User: The target is a winged helix DNA-binding domain-containing protein from Micromonospora.

Target sequence: MTHNPNSTIGDTLMQTTLGPEHVELLVAIRQGRVHSDPRYTRPDFEKLPDPPFGLRRAGRRLGPLMAARLVRLAEDADDRDGVRLYQLTERGEEVLAEALRQEAAANADDTTAVIGAGVPAGSAGA

Starting minibinder: SLYRMKELVERLDDVVDAAGGRPSKRDKREINALLDEMEEFPELAEAVRRYRRLAAGADPMNRAFALSNSIDTMFQIIEAEEAAQ

Backbone model:
């Protein structure tokens, strides 16, 4: 069930279409884990922070974020090989903050409903 | 079969990733063909139909978001099916 109370216009900031994988990628970009390596024909990669370590292709997820001007390449190469980090734009920072706030609110709702007996207590002890 | 569904989703991801945000006519045809084939699998059909509903009413930017989101959903479906076996 999509919640769409305010939007009938073709706005570039589409709140209900920004999926969890885009939110996760925005977080990765904020953390400096996404780069463009011009040595590859598919140059966009995300560095995974946990085992198994490695690179995951990011191009599919980056395309819409670039088009929406939420992200951009850093002006200077971050590496001697011409590798450039992606960075959040000001709008990207605002959108990410809103998405994280909404996710936190939804998790609190689900946690209360689904694990009702213990999630406030469970968060203390897992 | 699960293997074939995974192959289709991986191929779709590969095509969209390689397009770099600017799919060619050939890319668009291949994307549509993959979606058609995926729709024949009950496990993926709902995700394909949801994408197509969202895409039909969307401008190009929202359509690109919808496609990316749908591919992620399809991977989650595959992972759930693998874990159930």
């Amino acid at each position: 069930m999509t919640h769409n109370p305010n939007s009938t216009i073709g706005d570039t900031l589409m709140q209900t279409t920004l999926g969890p994988e885009h939110v996760e990628l925005l977080v990765a970009i904020r953390q400096g884990r996404v780069h463009s390596d011009p040595r590859y024909t598919r140059p966009d990669f995300e560095k995974l922070p946990d085992p198994p370590f490695g690179l995951r292709r990011a191009g599919r997820r980056l395309g819409p974020l670039m088009a929406a001007r939420l992200v951009r390449l850093a002006e200077d190469a971050d590496d001697r090989d011409g590798v450039r980090l992606y960075q959040l734009t000001e709008r990207g920072e605002e959108v990410l903050a809103e998405a994280l706030r909404q996710e936190a609110a939804a998790n609190a709702d689900d946690t209360t409903a689904v694990i009702g007996a213990g999630v406030p207590a469970g968060s203390a002890g897992a | 079969s699960l293997y074939r569904m995974k192959e289709l989703v991986e191929r779709l991801d590969d095509v969209v990733d390689a397009a770099g945000g600017r799919p060619s006519k050939r890319d668009k045809r291949e994307i549509n063909a993959l979606l058609d084939e995926m729709e024949e699998f009950p496990e993926l059909a709902e995700a394909v139909r949801r994408y197509r509903r969202l895409a039909a009413g969307a401008d190009p930017m929202n359509r690109a978001f919808a496609l990316s989101n749908s591919i992620d959903t399809m991977f989650q479906i595959i992972e759930a099916e693998e874990a159930a076996q």

Model: All structures and binding changes here are computed predictions, not laboratory measurements.

User: The binder's Val16 and Ile71 rest against target Arg60, and its Ala64 against target Pro64. Does V16F/A64G/I71Y reduce binding?

Model: Yes, it sharply reduces predicted binding, leaving no reliable pose. The aromatic rings may crowd target Arg60, or glycine may destabilize the binder's helix 4.

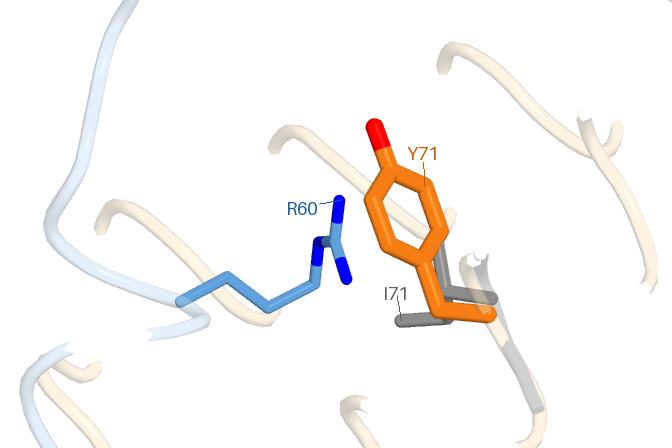
I71Y overlaid on the parent pose near target Arg60, with the old side chain gray, the new one orange and target residues blue. Only one of the repeated predictions is pictured each time, with dashes for its possible hydrogen bonds; the text follows the consensus of the predictions, so the two can differ.

User: Binder Phe65 nestles among target Thr17, Leu18, His22, Pro64, Leu65 and Ala68. Binder Asn69 hydrogen-bonds to the target's His22 and its Thr17 and Gly19 backbone. Is F65H/N69Y a weaker or stronger partner?

Model: Much weaker, the prediction suggests, with no dependable placement. Histidine probably suits that largely nonpolar pocket poorly, and tyrosine may be too large to reproduce asparagine's bonds.

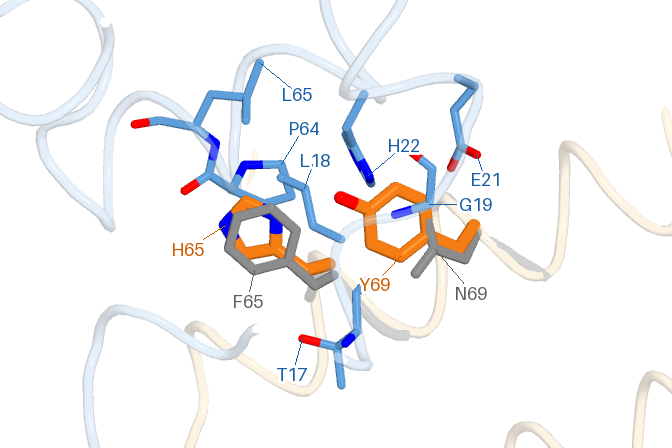
F65H/N69Y overlaid on the parent pose near target Thr17, Leu18 and His22.

User: Binder Asn62 grazes target Thr17, and binder Phe75 grazes target Arg60. Would you expect N62H/N69S/F75E, which also replaces the hydrogen-bonding Asn69, to loosen the hold?

Model: No, the predicted hold tightens greatly, and this becomes the parent sequence. Binder His62 lies against target Leu13 and Thr17, Ser69 hydrogen-bonds to target Glu21, and Glu75 forms a salt bridge with target Arg60. The added packing or charge pairing could explain the gain.

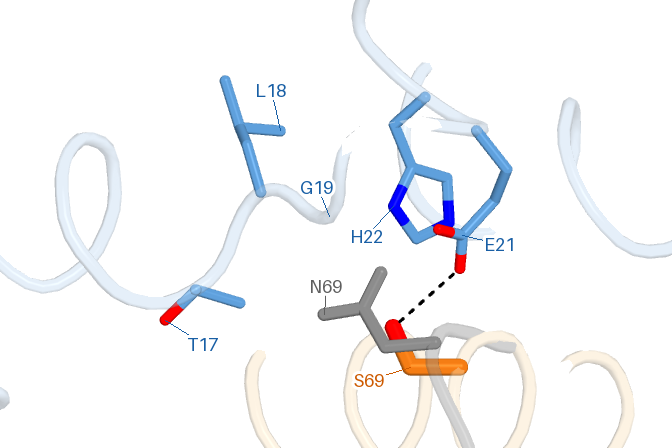
N69S near target Thr17, Glu21 and His22.

User: Binder Asp72 pairs with target Arg60 while touching the target's similarly charged Glu21. What verdict would you give F65S/D72M, which also changes the pocket residue?

Model: Unfavourable; computed binding falls steeply, and no credible complex emerges. Serine likely leaves the pocket empty, while methionine cannot form the salt bridge.

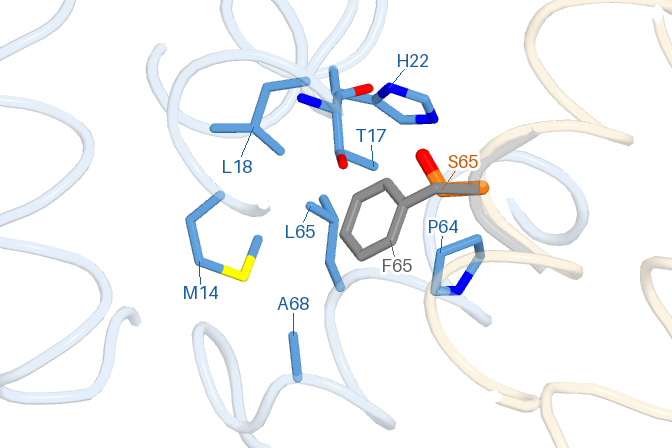
F65S overlaid on the parent pose near target Leu18, His22 and Pro64.

User: Binder Val16 contacts target Arg60, and binder Met61 contacts target Met14 and Ala68. Is binding better with V16A/M61V?

Model: Yes, it is predicted to be better, and both mutations join the parent sequence. Binder Ala16 only brushes target Arg60, Val61 sits on target Ala67 and Ala68, and the binder's Asp13 and Asp17 gain salt bridges to target Arg42. Smaller side chains may let the binder settle more comfortably, though neither mutation is tested alone.

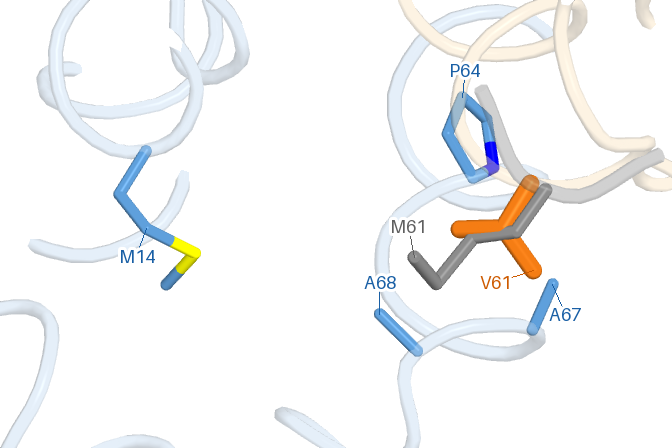
M61V near target Met14, Ala67 and Ala68.

User: Binder Asp17 touches target Arg42 and Gly59, Phe65 fills the pocket, and Asp72 pairs with target Arg60. Does D17E/F65D/D72L reduce binding?

Model: Yes, modelled binding drops heavily, and the pose is uncertain. Burying a charge in the pocket is a plausible cause, although the other mutations may contribute.

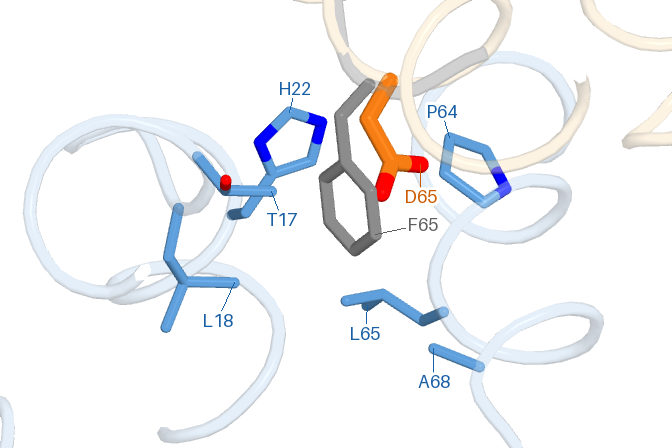
F65D overlaid on the parent pose near target Leu18, Pro64 and Leu65.

User: Binder Asp13 bridges target Arg42 and Arg60. Is D13W/F65M, which replaces it and the pocket's phenylalanine, a weaker or stronger partner?

Model: Far weaker in the prediction, with no trustworthy arrangement. Tryptophan cannot form those salt bridges, and flexible methionine may fill the pocket less well than a ring.

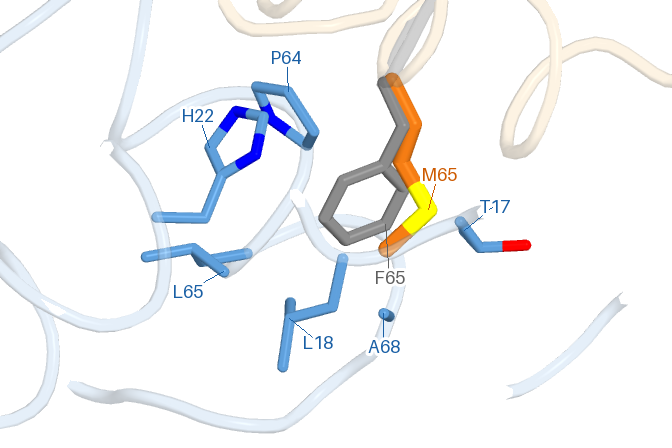
F65M overlaid on the parent pose near target Leu18, His22 and Leu65.

User: With binder Phe65 in the pocket and Ile71 against target Arg60, would you expect F65W/I71L to loosen the hold?

Model: Yes, the expected hold loosens greatly, and the binder has no convincing position. Both mutations preserve hydrophobic character, so shape probably matters: tryptophan may be too large, or leucine may fit differently.

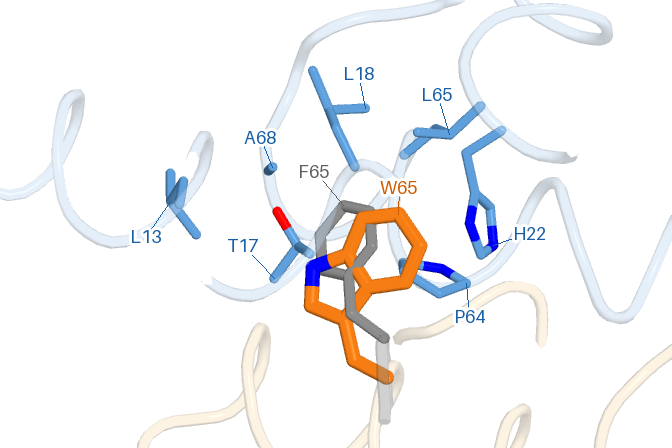
F65W near target Leu13, Leu18 and Pro64.

User: What is your verdict on D13I/F65M, again replacing the binder's arginine-bridging Asp13 and pocket-filling Phe65?

Model: Unfavourable; predicted binding goes far down. Binder Ile13 scarcely reaches target Arg60, and binder Asp17 loses its salt bridge to target Arg42. The methionine touches target Leu13, Leu18, His22 and Pro64 but misses Thr17, Leu65 and Ala68. Lost charge pairing and poorer pocket filling may both matter.

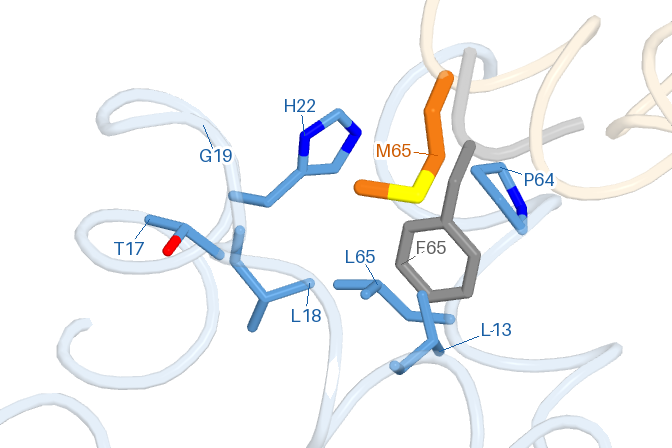
F65M near target Leu13, Leu18, His22 and Pro64.

User: Binder Asp17 pairs with target Arg42 but also lies near the target's negative Asp44. Does the binder do better with D17S?

Model: No, it is predicted to bind worse. Serine still touches target Gly59 and hydrogen-bonds to the target's Arg60 backbone, but the salt bridge is gone. The acid's attraction to this arginine-rich patch apparently outweighs the nearby repulsion.

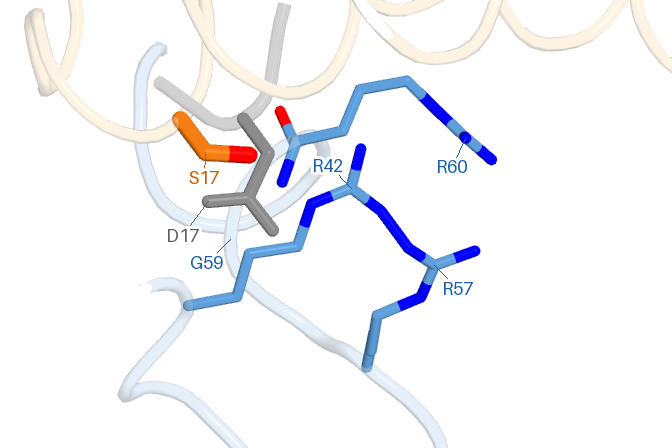
D17S near target Arg42, Gly59 and Arg60.

User: Binder Ser68 hydrogen-bonds to target His22 and, through its backbone, to target Arg60, the partner of binder Asp72. Does S68F/D72K reduce binding?

Model: Yes, computed binding is greatly reduced, without a reliable pose. Phenylalanine probably overfills a tight polar site, and lysine may repel the arginine.

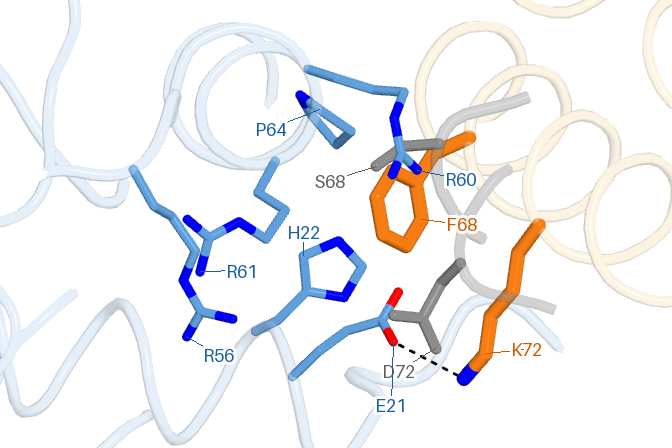
S68F/D72K near target Glu21, His22 and Arg60.

User: The binder's Asp13 and Asp17 both pair with target Arg42, and the former also with target Arg60. Is D13Y/D17W a weaker or stronger partner?

Model: Much weaker, as modelled, and its placement is unresolved. Swapping both acids for bulky rings likely strips helix 1 of much of its attraction to the arginines.

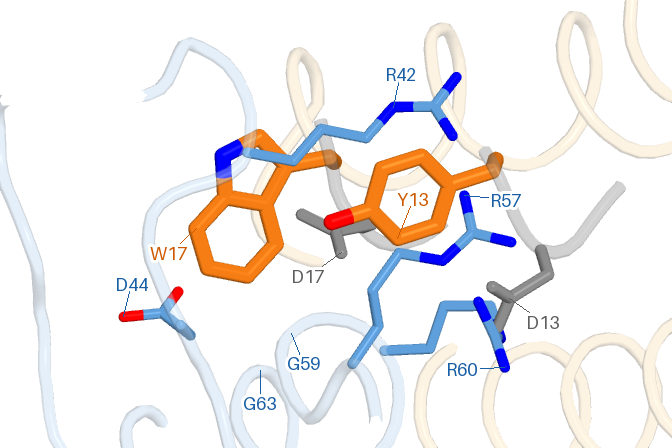
D13Y/D17W near target Arg42, Asp44 and Arg60.

User: Binder Ala16 makes only glancing contact with target Arg60. Would you expect A16P to loosen the hold?

Model: Yes, the predicted hold loosens severely. Proline makes no lasting target contact, binder Phe65 loses target Ala68, and binder Ser68 loses its backbone bond to target Arg60. Proline probably distorts helix 1, disturbing how helix 4 sits.

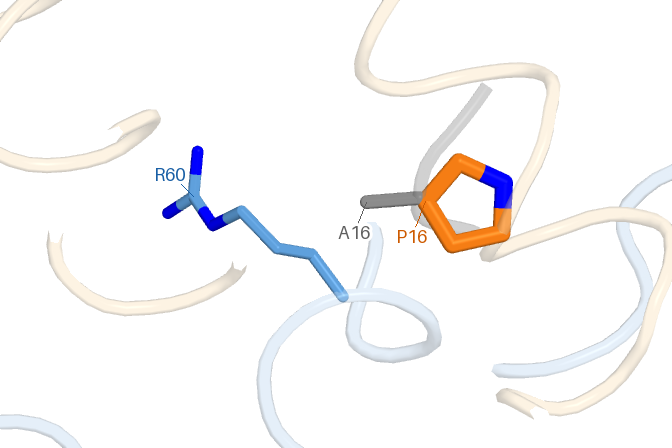
A16P near target Arg60.

User: Binder Ser69 hydrogen-bonds to target Glu21. What verdict would you give S69N?

Model: Favourable; predicted binding rises, and asparagine returns to the parent sequence. It hydrogen-bonds to the target's His22 and Thr17 backbone, while binder Ser68 regains a bond to target Arg60. The longer amide seems to reach partners that serine cannot, so the earlier N62H/N69S/F75E gain probably comes from its other mutations.

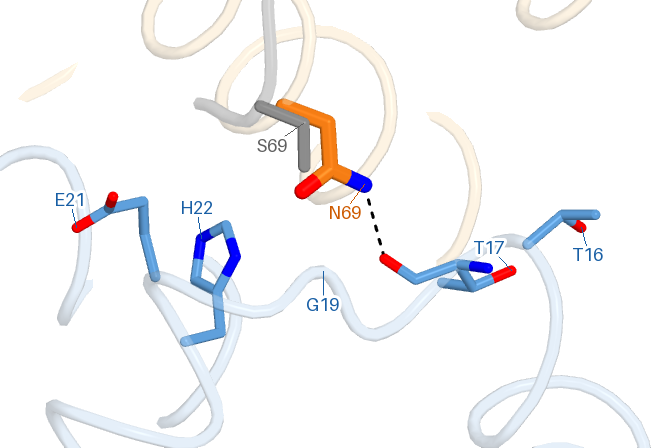
S69N near target Thr17, Glu21 and His22.

User: Binder Asp17 now lies against target Arg42, Gly59 and Arg60, binder Ala18 has no consistent contact, and binder His62 touches target Ile9 and Thr17. Is binding better with D17E/A18E/H62V?

Model: No, it is computed to be about the same, so the parent sequence stays. Binder Glu17 forms salt bridges with target Arg42 and Arg57, still near target Asp44. The binder's Glu18 finds no steady partner, and its Val62 only skims target Thr17. Gains and losses may cancel, or each may be small.

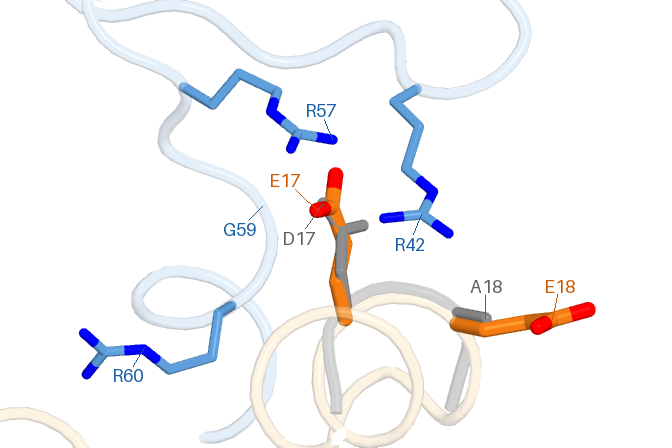
D17E/A18E near target Arg42, Arg57 and Arg60.

User: Binder Val61 sits on target Ala67 and Ala68. Does V61W reduce binding?

Model: Yes, by a large predicted margin. Tryptophan keeps contact with target Ala68 but loses Ala67. Since methionine and valine both fit here, the rigid double ring is probably too bulky.

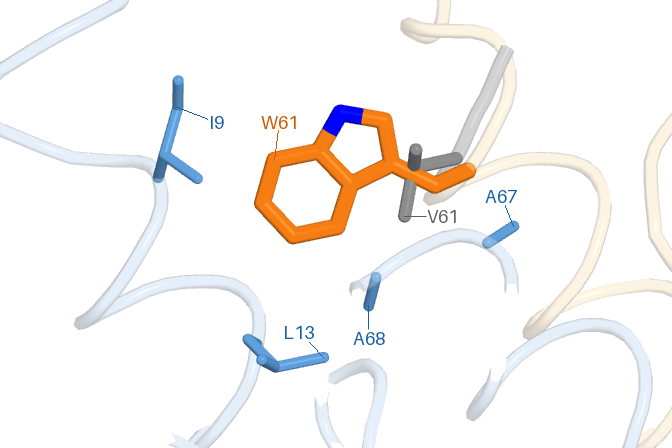
V61W near target Ala67 and Ala68.

User: The binder's Arg26 and Lys28 make no persistent target contact, while its Asp72 touches target Glu21 and Arg60. Is R26K/K28R/D72S a weaker or stronger partner?

Model: Apparently neither, by prediction, and it is not carried forward. Binder Ser72 hydrogen-bonds to both target residues. Those bonds and relief from like-charge repulsion may offset the lost salt bridge.

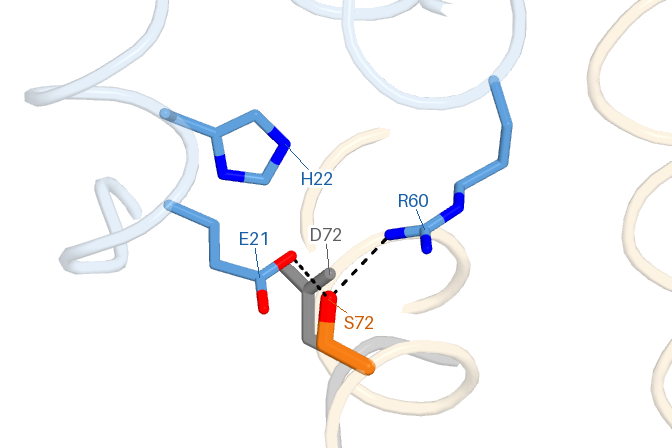
D72S near target Glu21, His22 and Arg60.

User: Binder Asp13 pairs with target Arg60, and binder Ser68 bonds to target His22 and Arg60 while touching target Pro64. Would you expect D13Y/S68D to loosen the hold?

Model: Yes, the modelled hold is far looser, with no clear pose. Tyrosine removes a salt bridge, and aspartate may be hard to bury in serine's snug site.

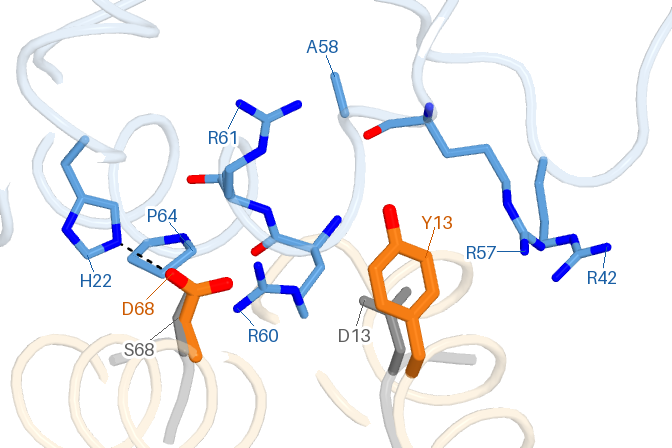
D13Y/S68D near target His22, Arg42, Arg60 and Pro64.

User: Binder His62 rests on target Ile9 and Thr17. What is your verdict on H62T?

Model: Neutral; predicted binding is flat, and the parent sequence stands. Threonine makes no stable target contact, so histidine's packing seems dispensable. That points to F75E as the likelier source of the earlier large gain, although no variant isolates it.

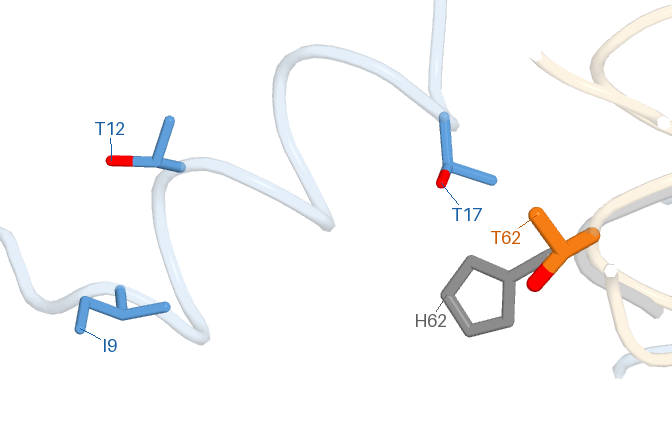
H62T near target Ile9, Thr12 and Thr17.

User: Which design is best overall?

Model: The V16A/M61V/N62H/F75E variant, predicted to bind far better than the start: SLYRMKELVERLDDVADAAGGRPSKRDKREINALLDEMEEFPELAEAVRRYRRLAAGADPVHRAFALSNSIDTMEQIIEAEEAAQ

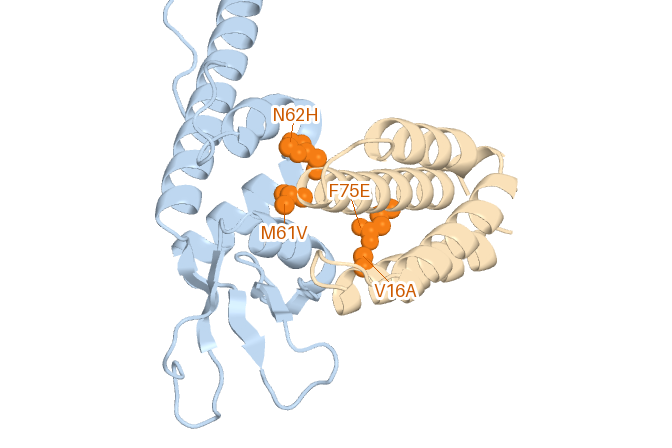
The whole final complex, with the target pale blue, the binder pale orange and side chains that differ from the start as orange spheres.

User: What does this target want from a binder?

Model: The predictions favour a nonpolar anchor on helix 4, with binder Phe65 in the pocket around target Leu18, His22, Pro64 and Leu65. Every variant replacing it fares far worse, though each carries other mutations too. Nearby, they favour a small Ser68 and an Asn69 amide on the binder, both bonding to target His22, and modest nonpolar side chains at binder positions 61, 64 and 71.

They also favour acids at binder positions 13, 14, 17 and 75, facing target Arg42 and Arg60. Binder position 62 is permissive, and position 72 accepts serine as well as aspartate. They argue against proline at binder position 16, tryptophan at 61 and removing the acid at 17. Less certainly, because the mutations come in combination, they also disfavour hydrophobic replacements at 13 and bulk or charge at 68.